# Substitutions in a minibinder against HisH

The target is imidazole glycerol phosphate synthase subunit HisH from Synergistales.

Target sequence: MKQVGIVEYGAGNLGNVMRALKRLGRSGVLLESPDEIPESVSTIVLPGVGAFGPAMDSLRKKGWDRALIEWADRERPLLGICLGMQLFAEGSDENGSHRGLGLIEGKSEKLDMTPLPHMGWNDISTEDPILKPFDGSYLYFVHSYGLKNSKDRAATTEAGKVAFVSAVRKDSVMGLQFHPERSGDVGHAILDRILEELGR

Starting minibinder: MEDLEDIMMKLFEIMEELQDNIDDEEAEELFEIFKELLEKMKKEIEEKKKEGELDEAEEEMLQYFKQQMKNFKKFMKRQERRRRRRQ

This is the structural model for those sequences.
């Protein structure tokens, strides 16, 4: 049985992701250490909420920074959700200057909008082959930071006067700024398709 | 007691709960609470306008909230269409 590995590093509510996987009939496993990744894990999910700097510190402390880069270098599927997408970037200016994992081009920056966080439902615009069936779908967002642009952008979203990158994809690495696990049947369908198609 | 920001936060929380629970018994209770809070919000806005206490930042937040209610309705309609396709 192929499993979805969910990185547990102290920065996120993992229950919604596990619940979404269960509703999809997929097996999820919490990965507490990169040294204990079962061979049955076919896709790794990096979730997250909260601040960029402390999250990167937690990943480095557990060795996840090196392990996730190696996973991506082997072209194995890696999905980031919300903060997890931002951690894939080159860095962030959230509360200082912080380096990210460097898997995706761009930097996480504070969005120039009011109110922050950007909280609620917005649509995505996409031509990405994996996401295209969901072009125009409304999905749940909650974030104050994000990528304003990226060479690896897979979807964009407009929130008032501001546009930002709502999804990225480079090779087998994909990131979503929205929460598919909290976006109802549409979000579950997006997650399901990513799990089938990413890295194929 | 409840100011405008508190009421809007509670309304957002209800919309978030509805996105997860639209088809069960809790949904009807959530809609009734939503209606009551929406009326409270309208009254609070009217009183703040009479007293000149609704500043520019509060007006921007209110417009953002109204847009999110519209977007939430679109989100909910998309969920209904996907369910019909699965039959």
């Amino acid at each position: 049985m192929k499993q979805v590995g969910i990185v547990e590093y102290g920065a996120g509510n993992l229950g919604n992701v596990m619940r979404a996987l269960k509703r999809l009939g997929r097996s999820g496993v919490l990965l507490e250490s990169p040294d204990e990744i079962p061979e049955s894990v076919s896709t790794i999910v990096l979730p997250g909420v909260g601040a960029f700097g402390p999250a990167m510190d937690s990943l480095r402390k557990k060795g996840w920074d090196r392990a996730l880069i190696e996973w991506a270098d082997r072209e194995r599927p890696l999905l980031g959700i919300c903060l997890g997408m931002q951690l894939f970037a080159e860095g962030s200016d959230e509360n200082g200057s912080h380096r990210g994992l460097g898997l995706i081009e761009g930097k996480s920056e504070k969005l120039d909008m009011t109110p922050l966080p950007h909280m609620g439902w917005n649509d995505i615009s996409t031509e990405d082959p994996i996401l295209k069936p969901f072009d125009g779908s409304y999905l749940y967002f909650v974030h104050s930071y994000g990528l304003k642009n990226s060479k690896d952008r897979a979807a964009t979203t407009e929130a008032g006067k501001v546009a930002f990158v709502s999804a990225v994809r480079k090779d087998s690495v994909m990131g979503l700024q929205f929460h598919p696990e909290r976006s109802g049947d549409v979000g579950h369908a997006i997650l399901d398709r990513i799990l089938e198609e990413l890295g194929r | 007691m409840e100011d405008l920001e508190d009421i809007m936060m509670k309304l957002f929380e209800i919309m978030e709960e509805l996105q997860d629970n639209i088809d069960d018994e809790e949904a009807e209770e959530l809609f009734e609470i939503f209606k009551e809070l929406l009326e409270k919000m309208k009254k609070e806005i009217e009183e703040k306008k009479k007293e000149g206490e609704l500043d520019e930042a509060e007006e921007e937040m209110l417009q953002y909230f109204k847009q999110q209610m519209k977007n939430f309705k679109k989100f909910m309609k998309r969920q209904e269409r996907r369910r019909r396709r699965r039959q």

Every structure and effect described here comes from a computational model, and none has been confirmed by experiment.

## R78Q

Carrying R78Q, the binder is predicted to attach to the target much more firmly. R78, on the binder's third helix, hydrogen bonds to target S137. Glutamine instead bonds to the backbone of target Y138 and rests against Y138 and V186, so the shorter, neutral side chain probably fits this spot better. Contacts also rearrange along the first helix and may contribute. This variant becomes the best design so far.

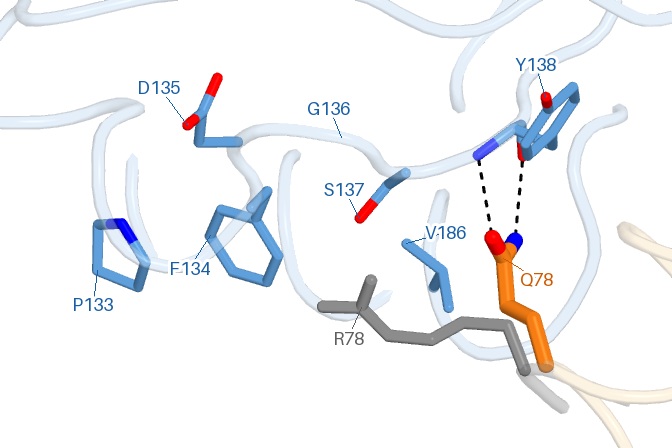
R78Q near target S137, Y138 and V186, with the old side chain in gray, the new one in orange and target residues in blue. Throughout, dashed lines are the polar contacts of just the one model drawn; the text follows the consensus of the predictions, so the two can differ.

## F72Y+Q79E

Predicted affinity improves after F72Y+Q79E. Both substitutions are on the third helix, where tyrosine keeps phenylalanine's contact with target W121. Glutamate retains glutamine's hydrogen bond to the backbone of target D185 and adds one to that of V186. A carboxylate is a good partner for backbone NH groups, which may offset the nearby negative charge of D185. Neither substitution can take the credit alone, and both are carried forward.

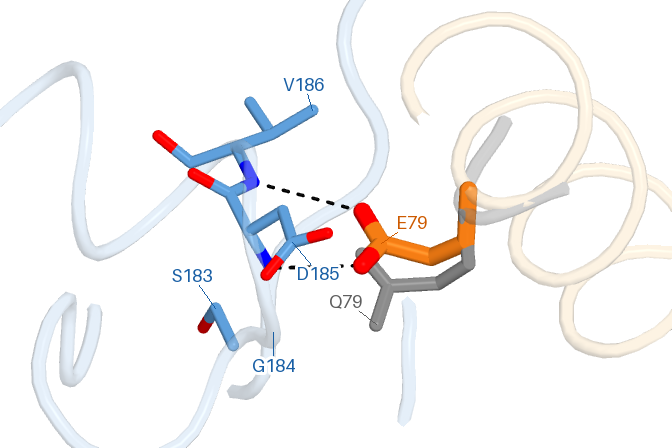
Q79E beside target G184, D185 and V186.

## F75M

With F75M, binding is expected to decrease relative to the best design so far. The binder's F75 lies against target W121, Y138 and S183, while methionine reaches only the aromatic residues. A flat, rigid ring probably fills this space better than a flexible chain, and F75 stays.

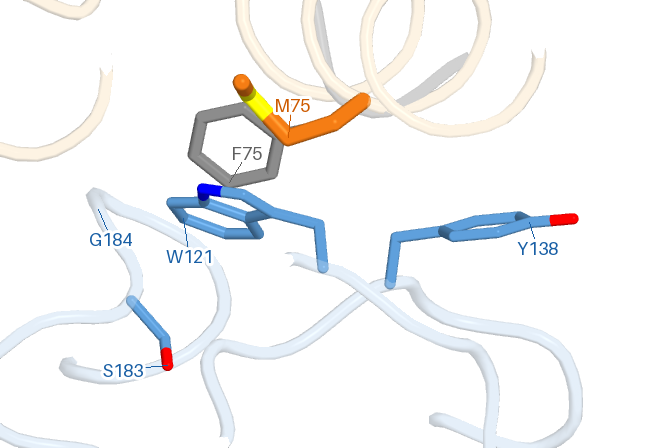
F75M among target W121, Y138, S183 and G184.

## E60K

Modelled binding remains comparable after E60K. The binder's E60 only grazes target T114, and lysine makes fuller contact with it. Reversing the charge seems to matter little at this edge of the interface, and the substitution is not kept.

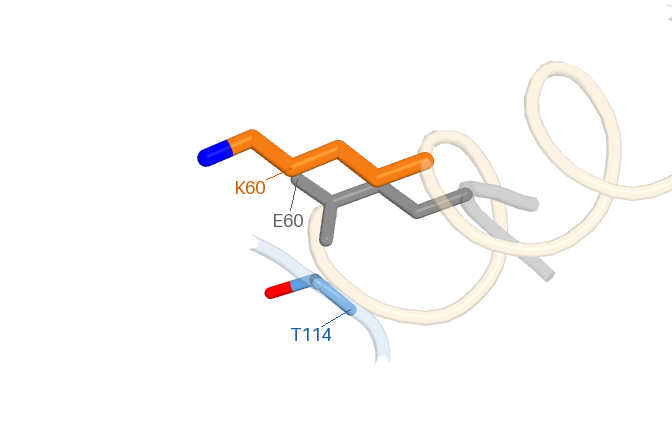
E60K next to target T114.

## Y72V+E79K

Judged against the best design so far, Y72V+E79K greatly diminishes predicted binding. Valine still touches target W121, though it offers less surface than tyrosine. Lysine loses glutamate's backbone hydrogen bonds and finds no stable partner, despite the opposite charge on target D185. The binder's R82 also loses contact with D185. Either substitution could be responsible, and both are dropped.

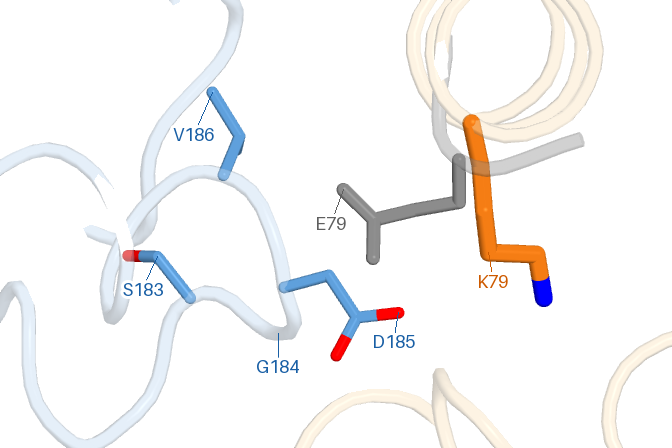
E79K with target S183, G184, D185 and V186.

## Y72D

The model says Y72D weakens the interface. Aspartate touches target W121 and even hydrogen bonds to it, but the binder shifts, separating its E16 from target M119 and its Q68 from target G120. The new bond probably cannot repay the cost of placing a small, charged group where an aromatic ring sat. Y72 remains.

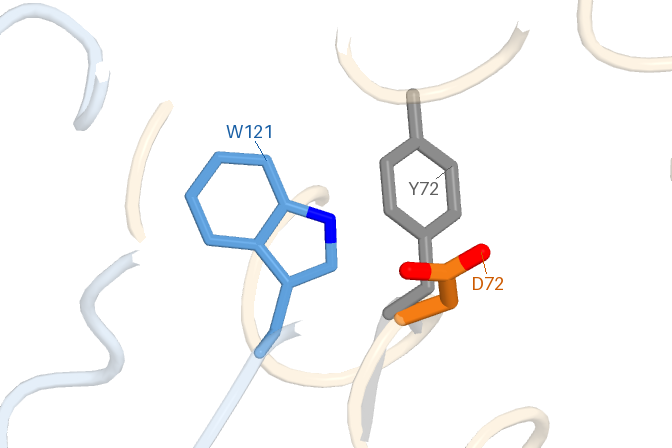
Y72D beside target W121.

## M15R+E79D

Carrying M15R+E79D, the binder is predicted to hold the target far less firmly. On the first helix, M15 lies against target W121. Arginine keeps that contact and also reaches target M119, bonding to its backbone. Aspartate preserves the contacts of E79, but the binder's Q68 and Q78 lose touch with target G120 and S137, respectively. Burying arginine's charge or shortening the acid could be costly, though this variant cannot separate the two. Neither is kept.

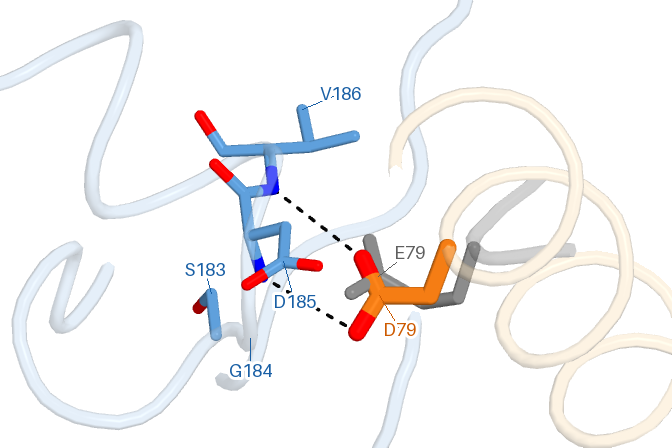
E79D alongside target G184, D185 and V186.

## R86M

Predicted affinity is essentially unchanged after R86M. Near the binder's C-terminus, R86 forms a salt bridge with target D185, whereas methionine makes no lasting contact. The bridge apparently adds little, as is common for charge pairs exposed to water. The design keeps R86.

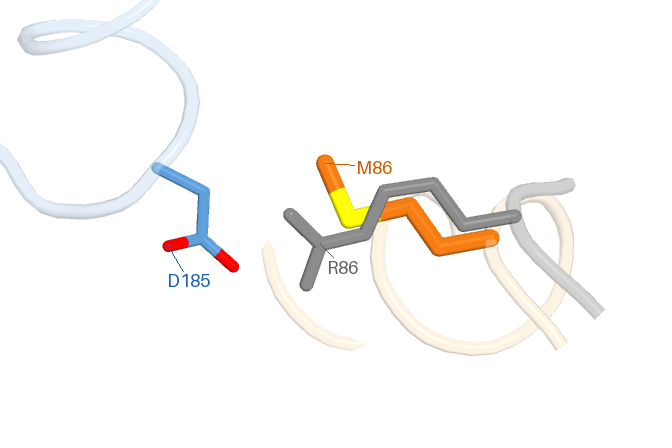
R86M near target D185.

## N71V

With N71V, binding is expected to fall sharply. N71, on the third helix, hydrogen bonds to the backbone of target W121 while nestling against W121 and Y138. Valine touches the same residues but has no polar group to make the bond. That loss is the likely cause, although valine's branched shape also suits helices poorly. N71 stays.

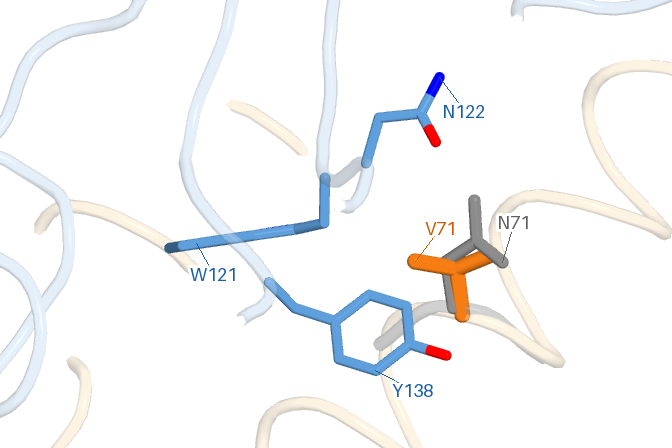
N71V among target W121, N122 and Y138.

## F12E

Modelled binding stays about level after F12E. Phenylalanine and glutamate both touch target M119 from the first helix, and a hydrogen bond appears between the binder's E60 and target T114. The ring seems dispensable here, but replacing it brings no clear gain, so F12 is retained.

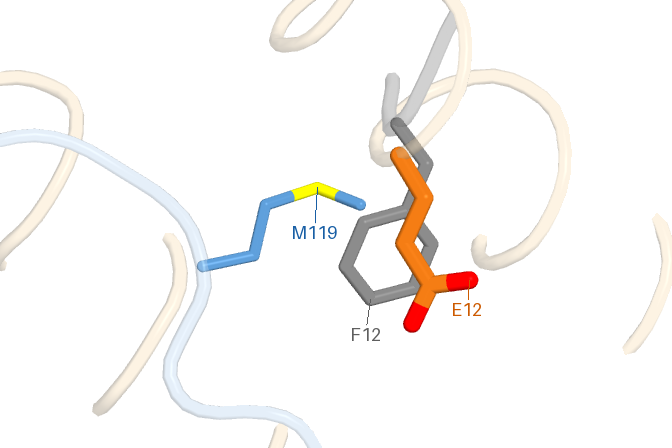
F12E next to target M119.

## L18R

Judged against the best design so far, L18R makes little difference to predicted binding. The binder's L18 contacts target W121, while arginine has no consistent partner. Elsewhere on the first helix, M9 and E13 gain contacts around target M119, and E16 and Q19 lose some of theirs. These changes may roughly cancel, and the substitution is set aside.

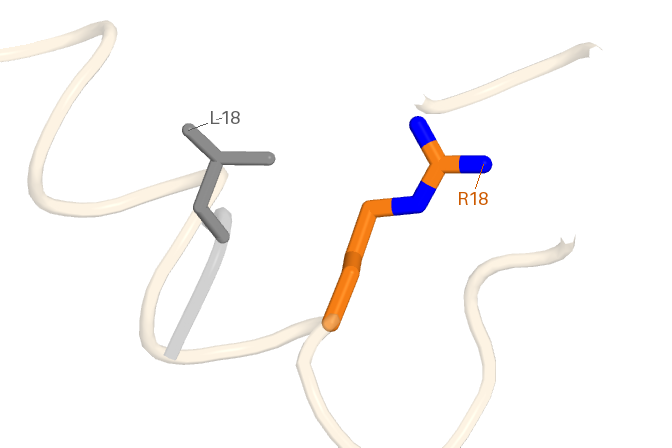
L18R, with the old binder laid onto the new pose and no target residue close enough to be drawn.

## E79R

The model says E79R loosens the interface. Arginine gives up glutamate's hydrogen bonds to the backbone of target D185 and V186 and only brushes D185. A new salt bridge from the binder's R83 to D185 does not make up the difference. This single substitution suggests that bonding to the loop's backbone matters more than complementing its charge. E79 stays.

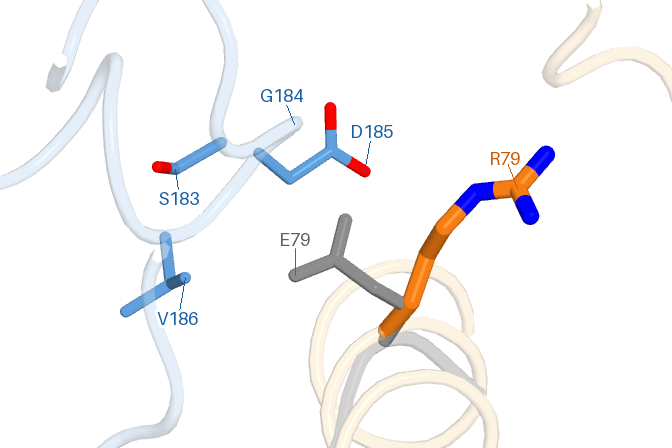
E79R by target G184, D185 and V186.

## L18W

Carrying L18W, the binder is predicted to attach less firmly. Tryptophan touches target W121 just as leucine does, and the binder's F75 gains a contact with target G184. The contacts do not explain the decline, though a bulky, rigid ring may be hard to accommodate here. L18 is kept.

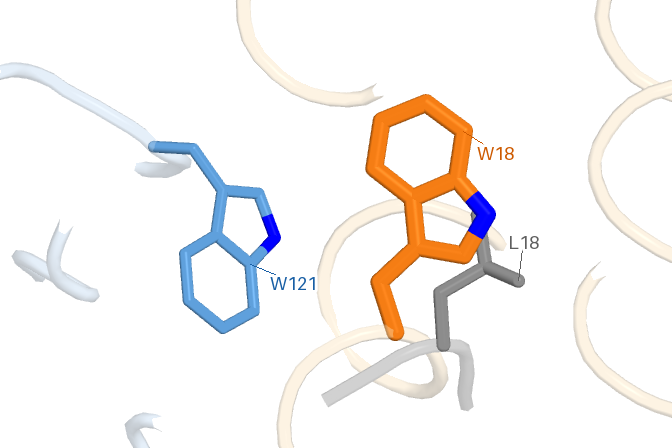
L18W beside target W121.

## F12M

Predicted affinity is about the same after F12M. Methionine takes over phenylalanine's contact with target M119, and far away the binder's R86 comes near the like-charged target R23. Together with F12E, this suggests that position 12 tolerates quite different side chains. The variant is not carried forward.

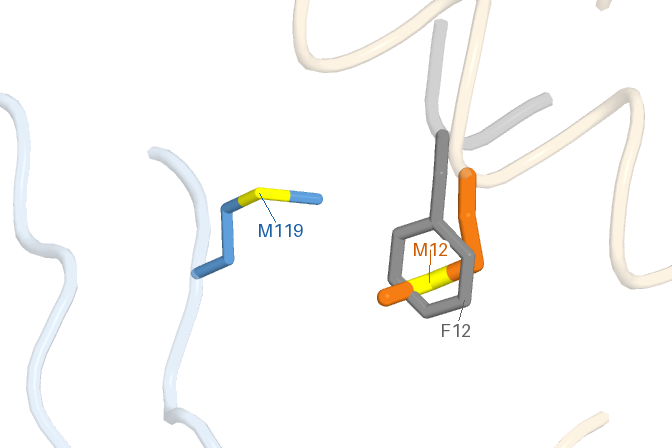
F12M next to target M119.

## E79D+R83K

With E79D+R83K, binding is expected to decrease. Aspartate keeps the hydrogen bond to the backbone of target D185 but loses the one to V186, and the binder's Q78 again parts from target S137. At binder position 83, arginine and lysine both just skim D185. Aspartate's shorter reach is a plausible cause, although E79D is never tested alone. Both substitutions are dropped.

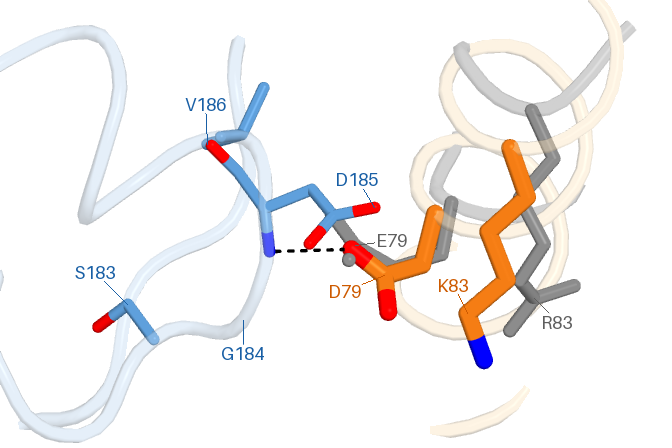
E79D and R83K near target G184, D185 and V186.

## Q19S

Modelled binding improves after Q19S. At the end of the first helix, Q19 touches target W121 and Y140 and hydrogen bonds to R182. Serine keeps all of this and also sits snugly against R182. That target arginine now forms a hydrogen bond with the backbone of the binder's E16 and a salt bridge with its D20. The smaller side chain probably makes room for R182 to settle in, and Q19S is kept.

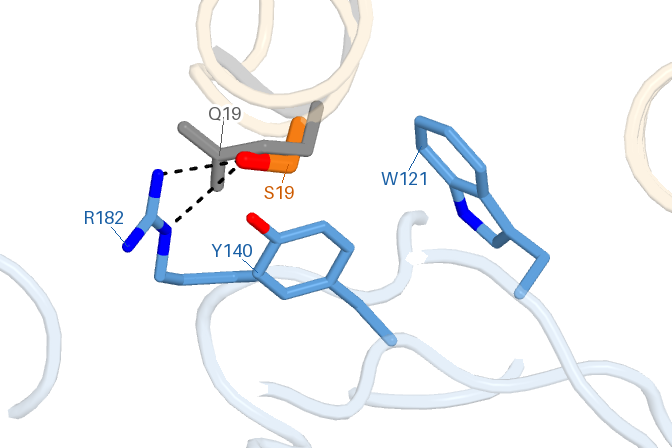
Q19S among target W121, Y140 and R182.

## What this target wants from a binder

The best design overall carries Q19S+F72Y+R78Q+Q79E. It is predicted to bind much better than the starting design, with a confidently modelled interface.

Final minibinder: MEDLEDIMMKLFEIMEELSDNIDDEEAEELFEIFKELLEKMKKEIEEKKKEGELDEAEEEMLQYFKQQMKNYKKFMKQEERRRRRRQ

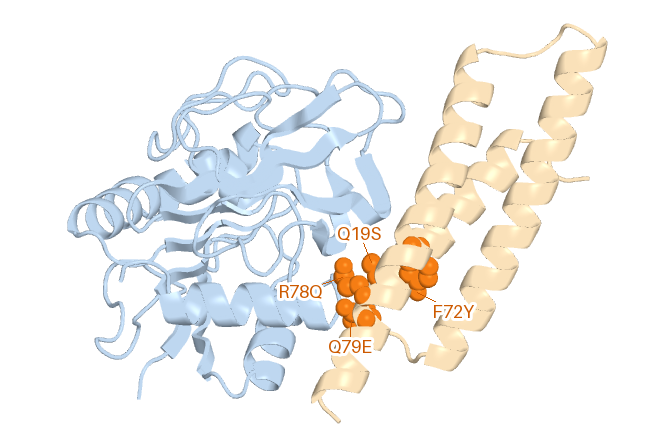
The final complex, with the target in pale blue, the binder in pale orange and side chains that differ from the start as orange spheres.

The predictions favor a binder that surrounds target W121 and Y138 with close-fitting side chains and hydrogen bonds to the nearby target backbone. On the third helix, that means asparagine at 71 for the W121 backbone, glutamine at 78 for the Y138 backbone, and aromatic rings at 72 and 75. Glutamate is favored at 79, where it reaches the backbone of target D185 and V186. On the first helix, a small polar serine at 19 suits target R182, with D20 supplying the opposite charge.

Binder positions 12, 60 and 86 appear tolerant of the changes tried. The predictions argue against valine at 71, aspartate at 72, methionine at 75, tryptophan at 18 and a positive charge at 79, however inviting target D185 looks. M15R, Y72V and E79D also warrant caution, though each appears only alongside another substitution.